The binder covers a mostly helical face of its target, a bacterial DUF2294 domain-containing protein. The middle of that face is greasy, lined with leucine, isoleucine and valine. Around it lie acidic glutamates, a few basic residues and some polar ones, with short loops at the edge. The binder is a nanobody, which meets the target mainly through three loops, CDR1, CDR2 and CDR3. All the structures and all the effects on binding described here come from a prediction model, not from laboratory measurements.

Target sequence: MIRPLLHKTKGQIEAEISDALTRFEKEHMGRGPLETKTYILEDMIIVRFRGVLTRSELALAKSDKNARARELIKLVRIELIENGRDELEDKIRSLTRRRVRSLHTDISTATGEKVIIFTLDRPIEFD

Starting nanobody sequence: EVQLVESGGGVVQPGGSLRLSCVASRIISRIRVLAWYRQTPGNQRDWLATILLSGRQFYADSVKGRFTVSRDNAKNTVYLQMNSLRPEDTALYYCRDWVYEYWGQGTLVTVSS

The predicted pose of the binder on its target:
Amino acid sequence: MIRPLLHKTKGQIEAEISDALTRFEKEHMGRGPLETKTYILEDMIIVRFRGVLTRSELALAKSDKNARARELIKLVRIELIENGRDELEDKIRSLTRRRVRSLHTDISTATGEKVIIFTLDRPIEFD
Amino acid sequence: EVQLVESGGGVVQPGGSLRLSCVASRIISRIRVLAWYRQTPGNQRDWLATILLSGRQFYADSVKGRFTVSRDNAKNTVYLQMNSLRPEDTALYYCRDWVYEYWGQGTLVTVSS
Repeated sequence: MIRPLLHKTKGQIEAEISDALTRFEKEHMGRGPLETKTYILEDMIIVRFRGVLTRSELALAKSDKNARARELIKLVRIELIENGRDELEDKIRSLTRRRVRSLHTDISTATGEKVIIFTLDRPIEFD
Repeated sequence: EVQLVESGGGVVQPGGSLRLSCVASRIISRIRVLAWYRQTPGNQRDWLATILLSGRQFYADSVKGRFTVSRDNAKNTVYLQMNSLRPEDTALYYCRDWVYEYWGQGTLVTVSS
């Protein structure tokens, strides 16, 4: 049984966010990341992912035939996150009791690392 | 099970046109991002074009200006219109769902006189 923020540590909330974002990546991007780490810093939530690129994306990014391949991968990823944005922000609200003010993201096609940064309407308070 | 079904391949003379179709079954009930590839014997599949759910289109330099990708969401279908075909376009053409990474069986295009 999952309880609200009462009696949850920073580490517990960070782990719950990591689990939620891992599922989001699997459902919306076609592959779950190899690793997800979450850091809560006052009114920001920073989520780092490793190993997010699919085999198709890796092959495309390495091809000399596709001069704009890395740009395409980034644009597809942006479209997919925007398609699921409401779901993602609702999950952050349910886990932190804070509204998302803004979302920032980018992916490294060279390393397969991805960052999502949420800014919140106010800092998360822990018991 | 879910299959991607390509159709529309055939034999055409240089300079001719063909329209390929990619139809997805119920498991991927809505195609969000689909890509077209082609493959000649002994080579890996080459990316040709991608269409997003938004309708945005992207093309490999080798086909830009000659090929057009489009979609009909009501039919869960993506099309590849190929114009000004050249002998080097002879290949097995595949569609692929970007998100779920499904492959179709391919449809053969032969451009020859």

Residues are numbered sequentially along each chain. In the starting model, the binder's W98 in CDR3 sits among the target's E57, L60, L72, I73 and V76. CDR2 lies along L72, L75 and E79, and CDR1 reaches V76, L80 and N83. Each trial below alters the parent, meaning the best design so far.

What does V33P do in CDR1, where the binder's V33 touches the target's V76?

Prediction: the modelled interface improves, and P33 joins the parent. P33 still touches V76 and adds L80, while the neighbouring L52 and L53 in CDR2 pick up contacts too. R32 loses its contact with L80. A compact, nonpolar residue probably suits this greasy spot.

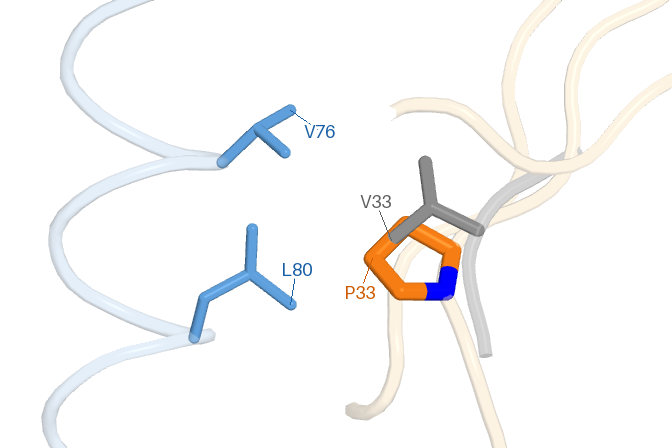
V33P, with the old side chain in gray, the new one in orange and the target's V76 and L80 in blue. Each close-up shows one of several predicted models, with close polar atoms joined by dashes; the text counts only contacts that most of the models share.

L52 in CDR2 touches the target's V76 and E79. What if a larger aromatic ring takes its place, as in L52F?

Prediction: the interface deteriorates in the model, so L52 stays. F52 keeps both contacts and adds L72 and L75, but Y100 in CDR3 loses its contact with G30. The bulkier ring may disturb its surroundings, though the contacts alone don't settle why.

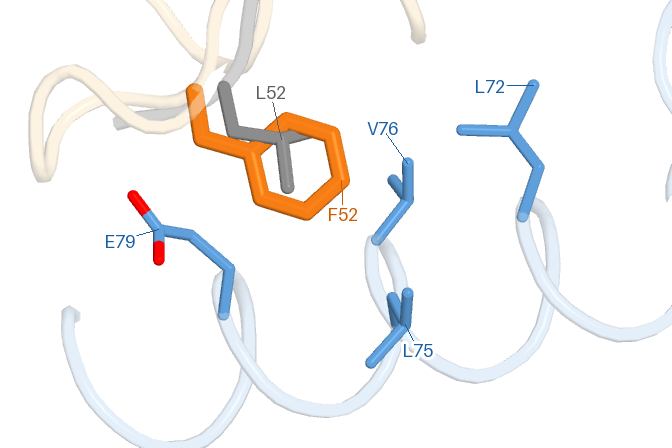
L52F beside the target's L72, L75, V76 and E79.

R30 in CDR1 hydrogen-bonds to the target's H28 and touches N83. How much rests on it, if the swap is R30N?

Prediction: little changes; the modelled interface holds about level, and the parent keeps R30. The shorter N30 makes no steady contact with the target, so the arginine's contacts probably contribute little here.

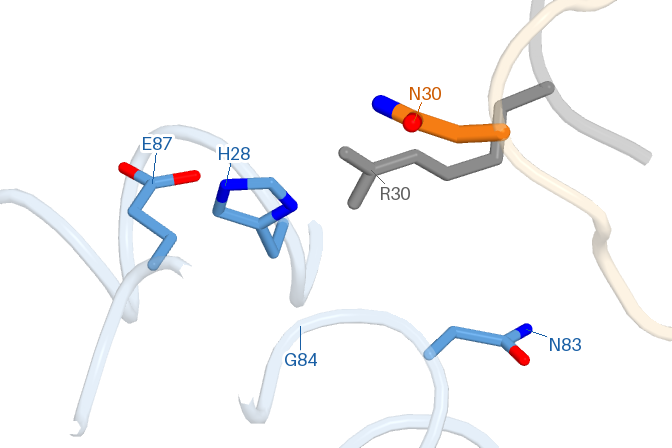
R30N near the target's H28, N83, G84 and E87.

L53 in CDR2 touches the target's E79 and N83, and its backbone hydrogen-bonds to E79. What does L53I, a change of shape between two greasy side chains, do?

Prediction: with I53 in place the modelled interface improves, and the swap is carried forward. The backbone bond and both contacts remain, and L80 is added. The isoleucine's shape may simply fit better beside that leucine.

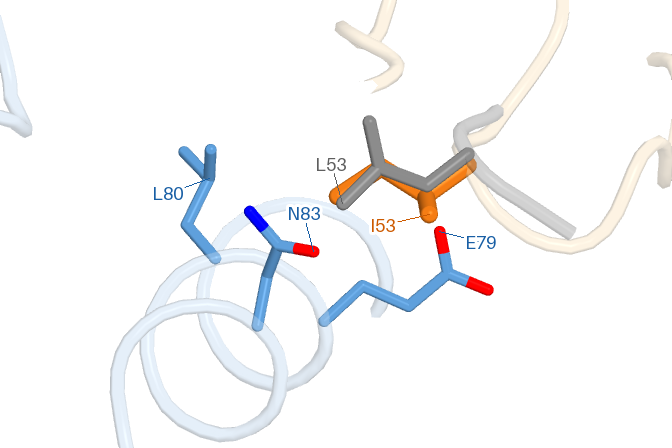
L53I beside the target's E79, L80 and N83.

Could the same position use a long, charged side chain, as in I53R?

Prediction: the modelled interface deteriorates, and I53 remains. R53 gains a hydrogen bond to N83 and keeps the backbone bond to E79, but it gives up L80. Elsewhere, R32 loses its bond to the backbone of H28 and L52 loses V76. A charged side chain is probably a poor substitute for a greasy one next to L80.

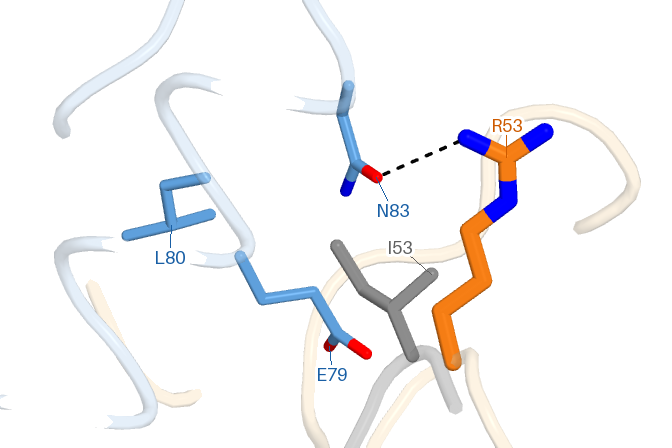
I53R beside the target's E79, L80 and N83.

What follows from four swaps at once: R30P in CDR1, I53N and S54D in CDR2, and E101Y in CDR3?

Prediction: the modelled interface deteriorates badly, and the parent is unchanged. The model no longer places the binder with confidence, so there are no new contacts to read. In the parent, S54 hydrogen-bonds to the target's E79 through both backbone and side chain, and E101 bonds to the backbone of R55. An aspartate facing E79 would set negative against negative, which may hurt, but the trial can't say which swap matters most.

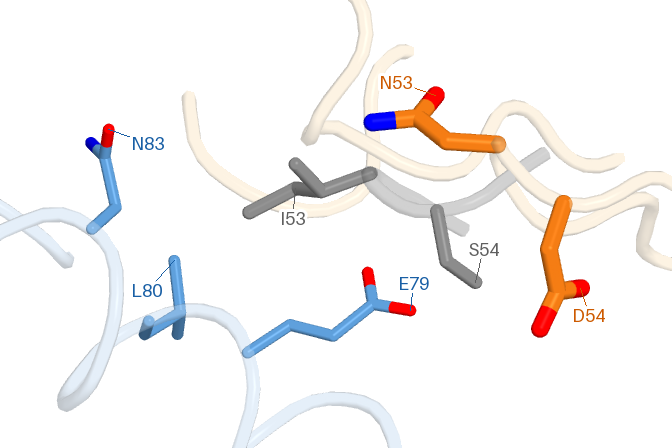
I53N and S54D beside the target's E79, L80 and N83.

W98 in CDR3 touches the target's E57, L60, L72, I73 and V76, and hydrogen-bonds to E57. Can a small polar residue stand in, as in W98N?

Prediction: the modelled interface is far worse, and W98 stays. N98 makes only slight contact with T54, E57 and V76, and the bond to E57 is gone. A small, polar side chain most likely can't cover a patch that a large aromatic one fills.

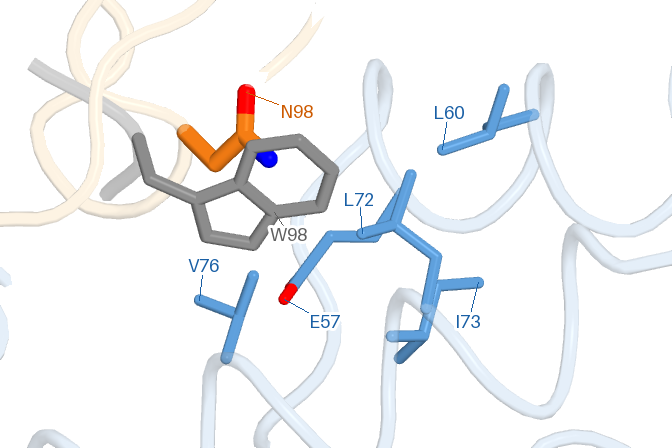
W98N beside the target's E57, L60, L72, I73 and V76.

What if P33G in CDR1, I53F and S54E in CDR2, and W98D in CDR3 arrive together?

Prediction: again a steep deterioration in the modelled interface, with no confident placement of the binder; none of the four is kept. P33's contacts with V76 and L80, I53's with E79, L80 and N83, and W98's broad greasy contact are all at stake. D98 would also bring a negative charge towards E57, and E54 another towards E79. Those clashes are plausible contributors, but the swaps can't be separated.

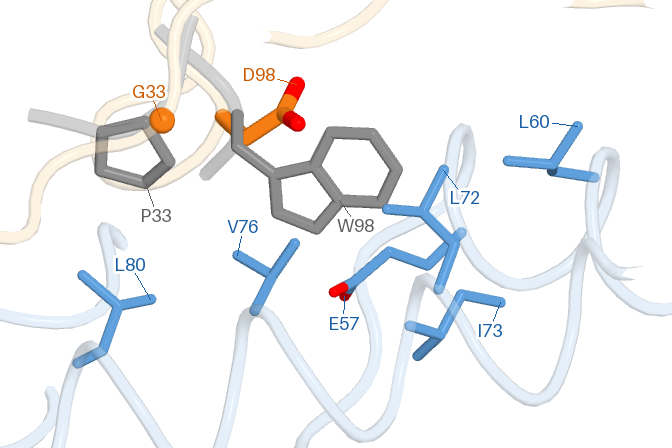
W98D and P33G, laid onto the earlier design's pose, beside the target's E57, L60, L72, I73, V76 and L80.

I31 in CDR1 only grazes the target's N83. Does its character matter, if the swap is I31D?

Prediction: the modelled interface stays about the same, and the parent keeps I31. D31 makes no steady contact with the target. With so little contact to lose, a neutral result is unsurprising.

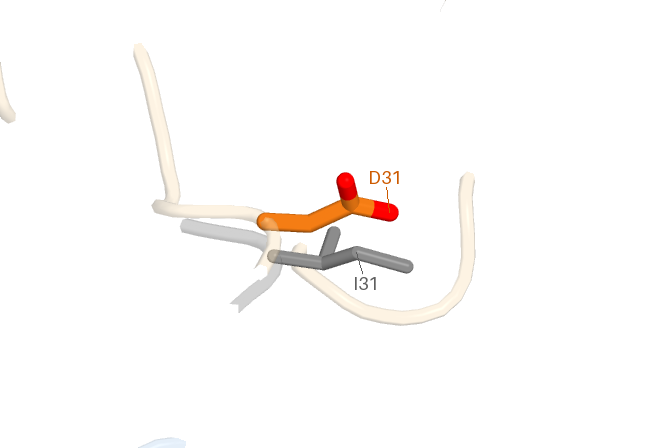
I31D, where no target residue is close enough to be drawn.

R56 in CDR2 sits near the target's R68, like charge beside like charge. What does R56W do?

Prediction: no real difference appears in the modelled interface, and R56 remains. The swap removes the awkward pairing, but W56 finds no steady contact of its own. The original repulsion was probably mild.

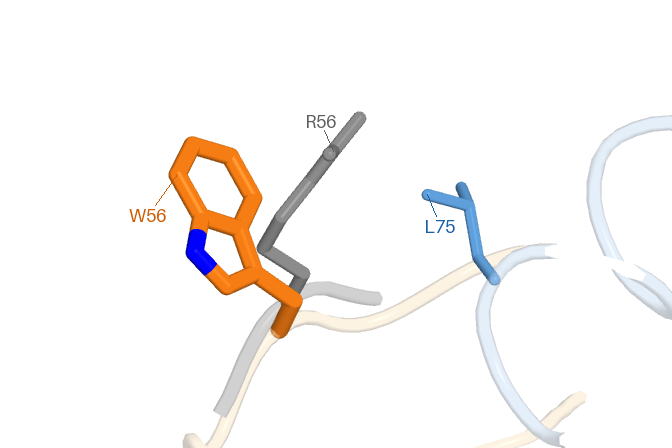
R56W near the target's L75.

F58 in CDR2 lies against the target's L72 and L75. Does adding a hydroxyl group, as in F58Y, alter that?

Prediction: the modelled interface is about level with the parent's, which is left as it is. Y58 touches the same two leucines, and R30 gains a hydrogen bond to H28. The aromatic ring is retained, which probably explains the small effect.

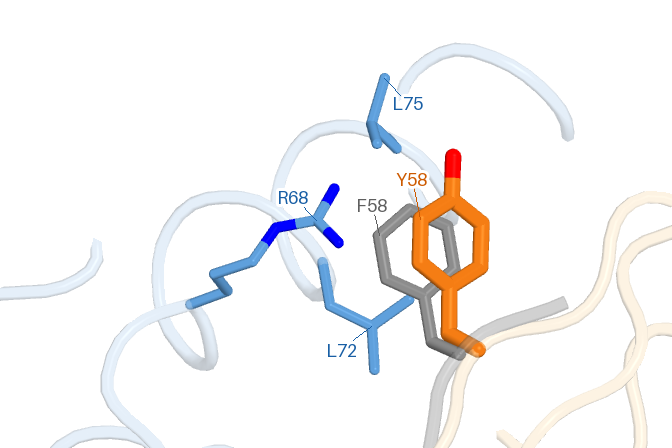
F58Y near the target's R68, L72 and L75.

What happens when R32S in CDR1 is joined by L52I, I53F and F58L in CDR2?

Prediction: the modelled interface deteriorates sharply, and the parent stands. S32 loses the arginine's bond to the backbone of H28. I52 drops V76, F53 drops L80 and L58 drops L75, while K64 ends up near the like-charged R68. The thinner contact fits the result, but no single swap can be blamed.

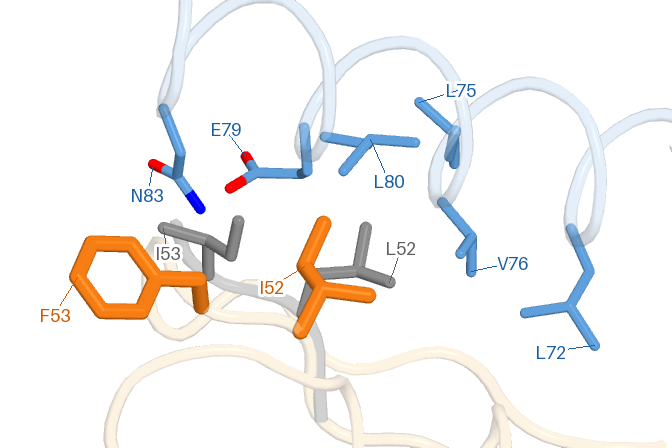
I53F and L52I beside the target's L72, L75, V76, E79, L80 and N83.

What do S29F, I31D and P33V in CDR1 do alongside F58H in CDR2?

Prediction: the modelled interface improves, and all four swaps enter the parent. D31 now hydrogen-bonds to N83 and touches it. V33, the starting residue restored, keeps both V76 and L80. H58 holds L72 but releases L75, F29 has no steady contact, and D61 gains a backbone bond to N66. I31D alone was neutral, so the gain may depend on the combination.

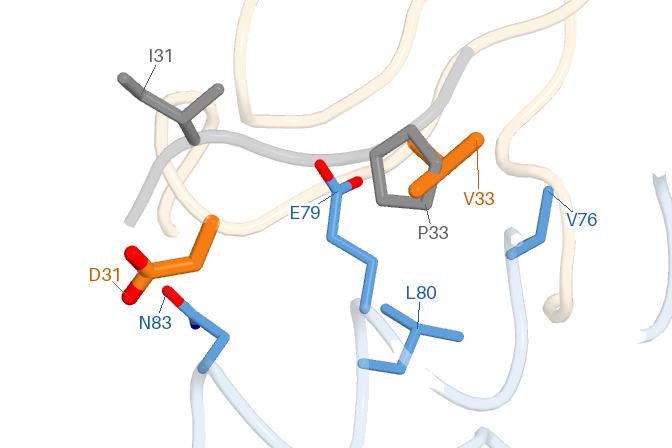
P33V and I31D beside the target's V76, E79, L80 and N83.

What if V33T in CDR1, L52F in CDR2, and Y100R and E101D in CDR3 are made together?

Prediction: the modelled interface deteriorates severely, and the parent is kept. The binder has no confident placement. In the parent, Y100 touches G30, and E101 touches T54 and pairs with R55 through opposite charges. R100 would add positive charge near R55, which may be unhelpful. L52F also did poorly alone in an earlier parent, but the four effects remain tangled.

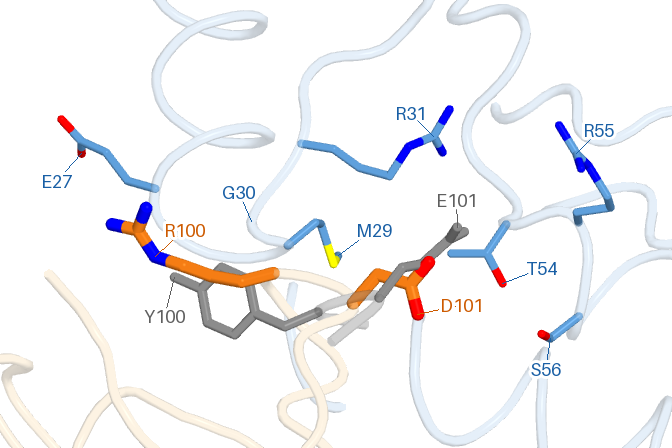
Y100R and E101D near the target's E27, M29, G30, R31, T54, R55 and S56.

What do F29S and D31I in CDR1 do with I53L and H58V in CDR2, the first three restoring starting residues?

Prediction: the modelled interface is much worse, and none of the four is kept. I31 loses D31's bond and contact with N83, and L53 loses contact with E79, though its backbone bond stays. V58 still touches L72. Elsewhere, Y100 lets go of G30 and E101 of the backbone of R55. Losing a polar partner for N83 may contribute, but the swaps aren't isolated.

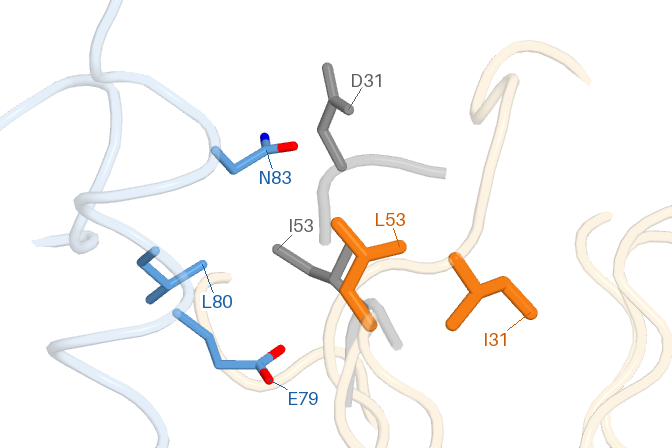
I53L and D31I beside the target's E79, L80 and N83.

R32 in CDR1 hydrogen-bonds to the backbone of the target's H28. What if its side chain is removed altogether, as in R32G?

Prediction: the modelled interface deteriorates, so R32 stays. G32 makes no steady contact, D31 no longer touches N83, and D61 loses its bond to N66. E101 gains a bond to the backbone of S56. Glycine has no side chain to replace the arginine's polar contact, a likely part of the cost.

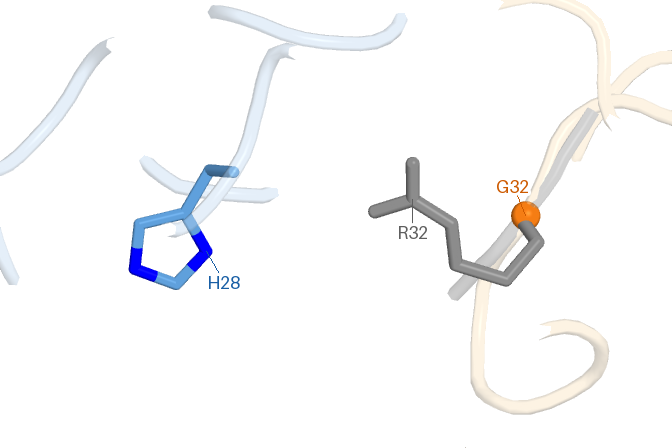
R32G near the target's H28.

And what if I53 in CDR2 becomes a rigid ring, as in I53P?

Prediction: the modelled interface deteriorates, and I53 is retained. P53 only grazes E79 and N83 and loses its backbone bond to E79; S54 loses both of its bonds to E79 as well. D31 gains a backbone bond to N83 but no longer touches its side. The smaller proline probably fills this spot less well.

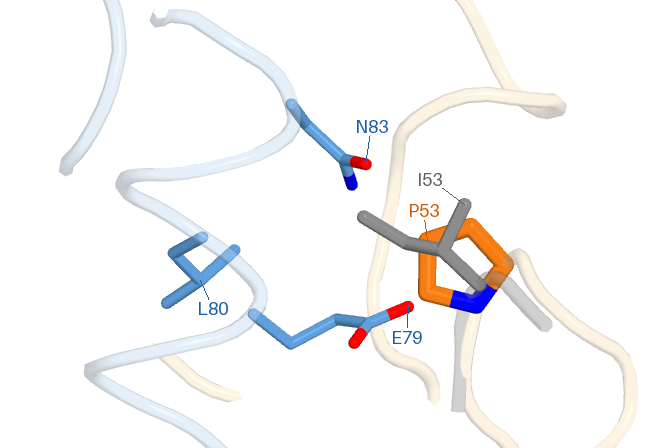
I53P beside the target's E79, L80 and N83.

The final parent carries S29F, I31D, L53I and F58H relative to the start, with V33 back in place. Its modelled interface is far better than the starting one, and its placement is confident.

Final nanobody sequence: EVQLVESGGGVVQPGGSLRLSCVASRIIFRDRVLAWYRQTPGNQRDWLATILISGRQHYADSVKGRFTVSRDNAKNTVYLQMNSLRPEDTALYYCRDWVYEYWGQGTLVTVSS

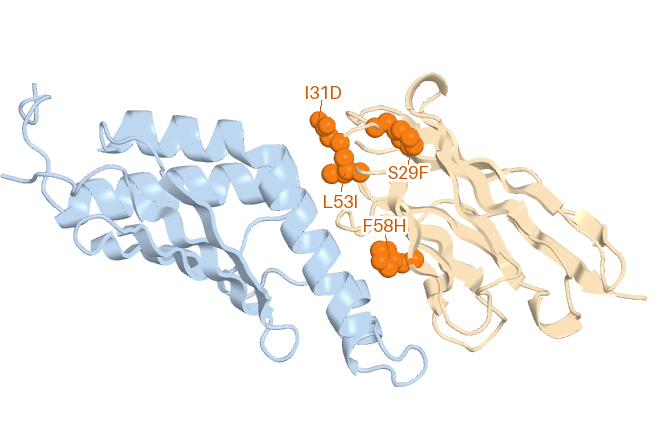
The whole final complex, target in pale blue and binder in pale orange, with the side chains that differ from the start as orange spheres.

For this target, the predictions favor a large aromatic residue at 98 to cover the greasy patch around L60, L72, I73 and V76; asparagine alone there is costly. Position 53 favors isoleucine: it beats leucine, and arginine and proline each do worse. Position 52 favors leucine over phenylalanine. At 32, arginine's bond to the backbone of H28 seems worth keeping. Position 33 accepts compact, nonpolar valine or proline, with no clear winner between them.

Other lessons are softer. Position 58 tolerates phenylalanine or tyrosine, and histidine appears in the best combination. Aspartate at 31 is neutral alone but may help in company, where it meets N83. S54's bonds to E79 and E101's pairing with R55 look useful, yet their replacements were tried only in groups. Positions 30 and 56 each tolerate one swap with little change. The main things to avoid are small or polar residues at 98, a charged one at 53 and, more tentatively, extra negative charge facing E57 or E79.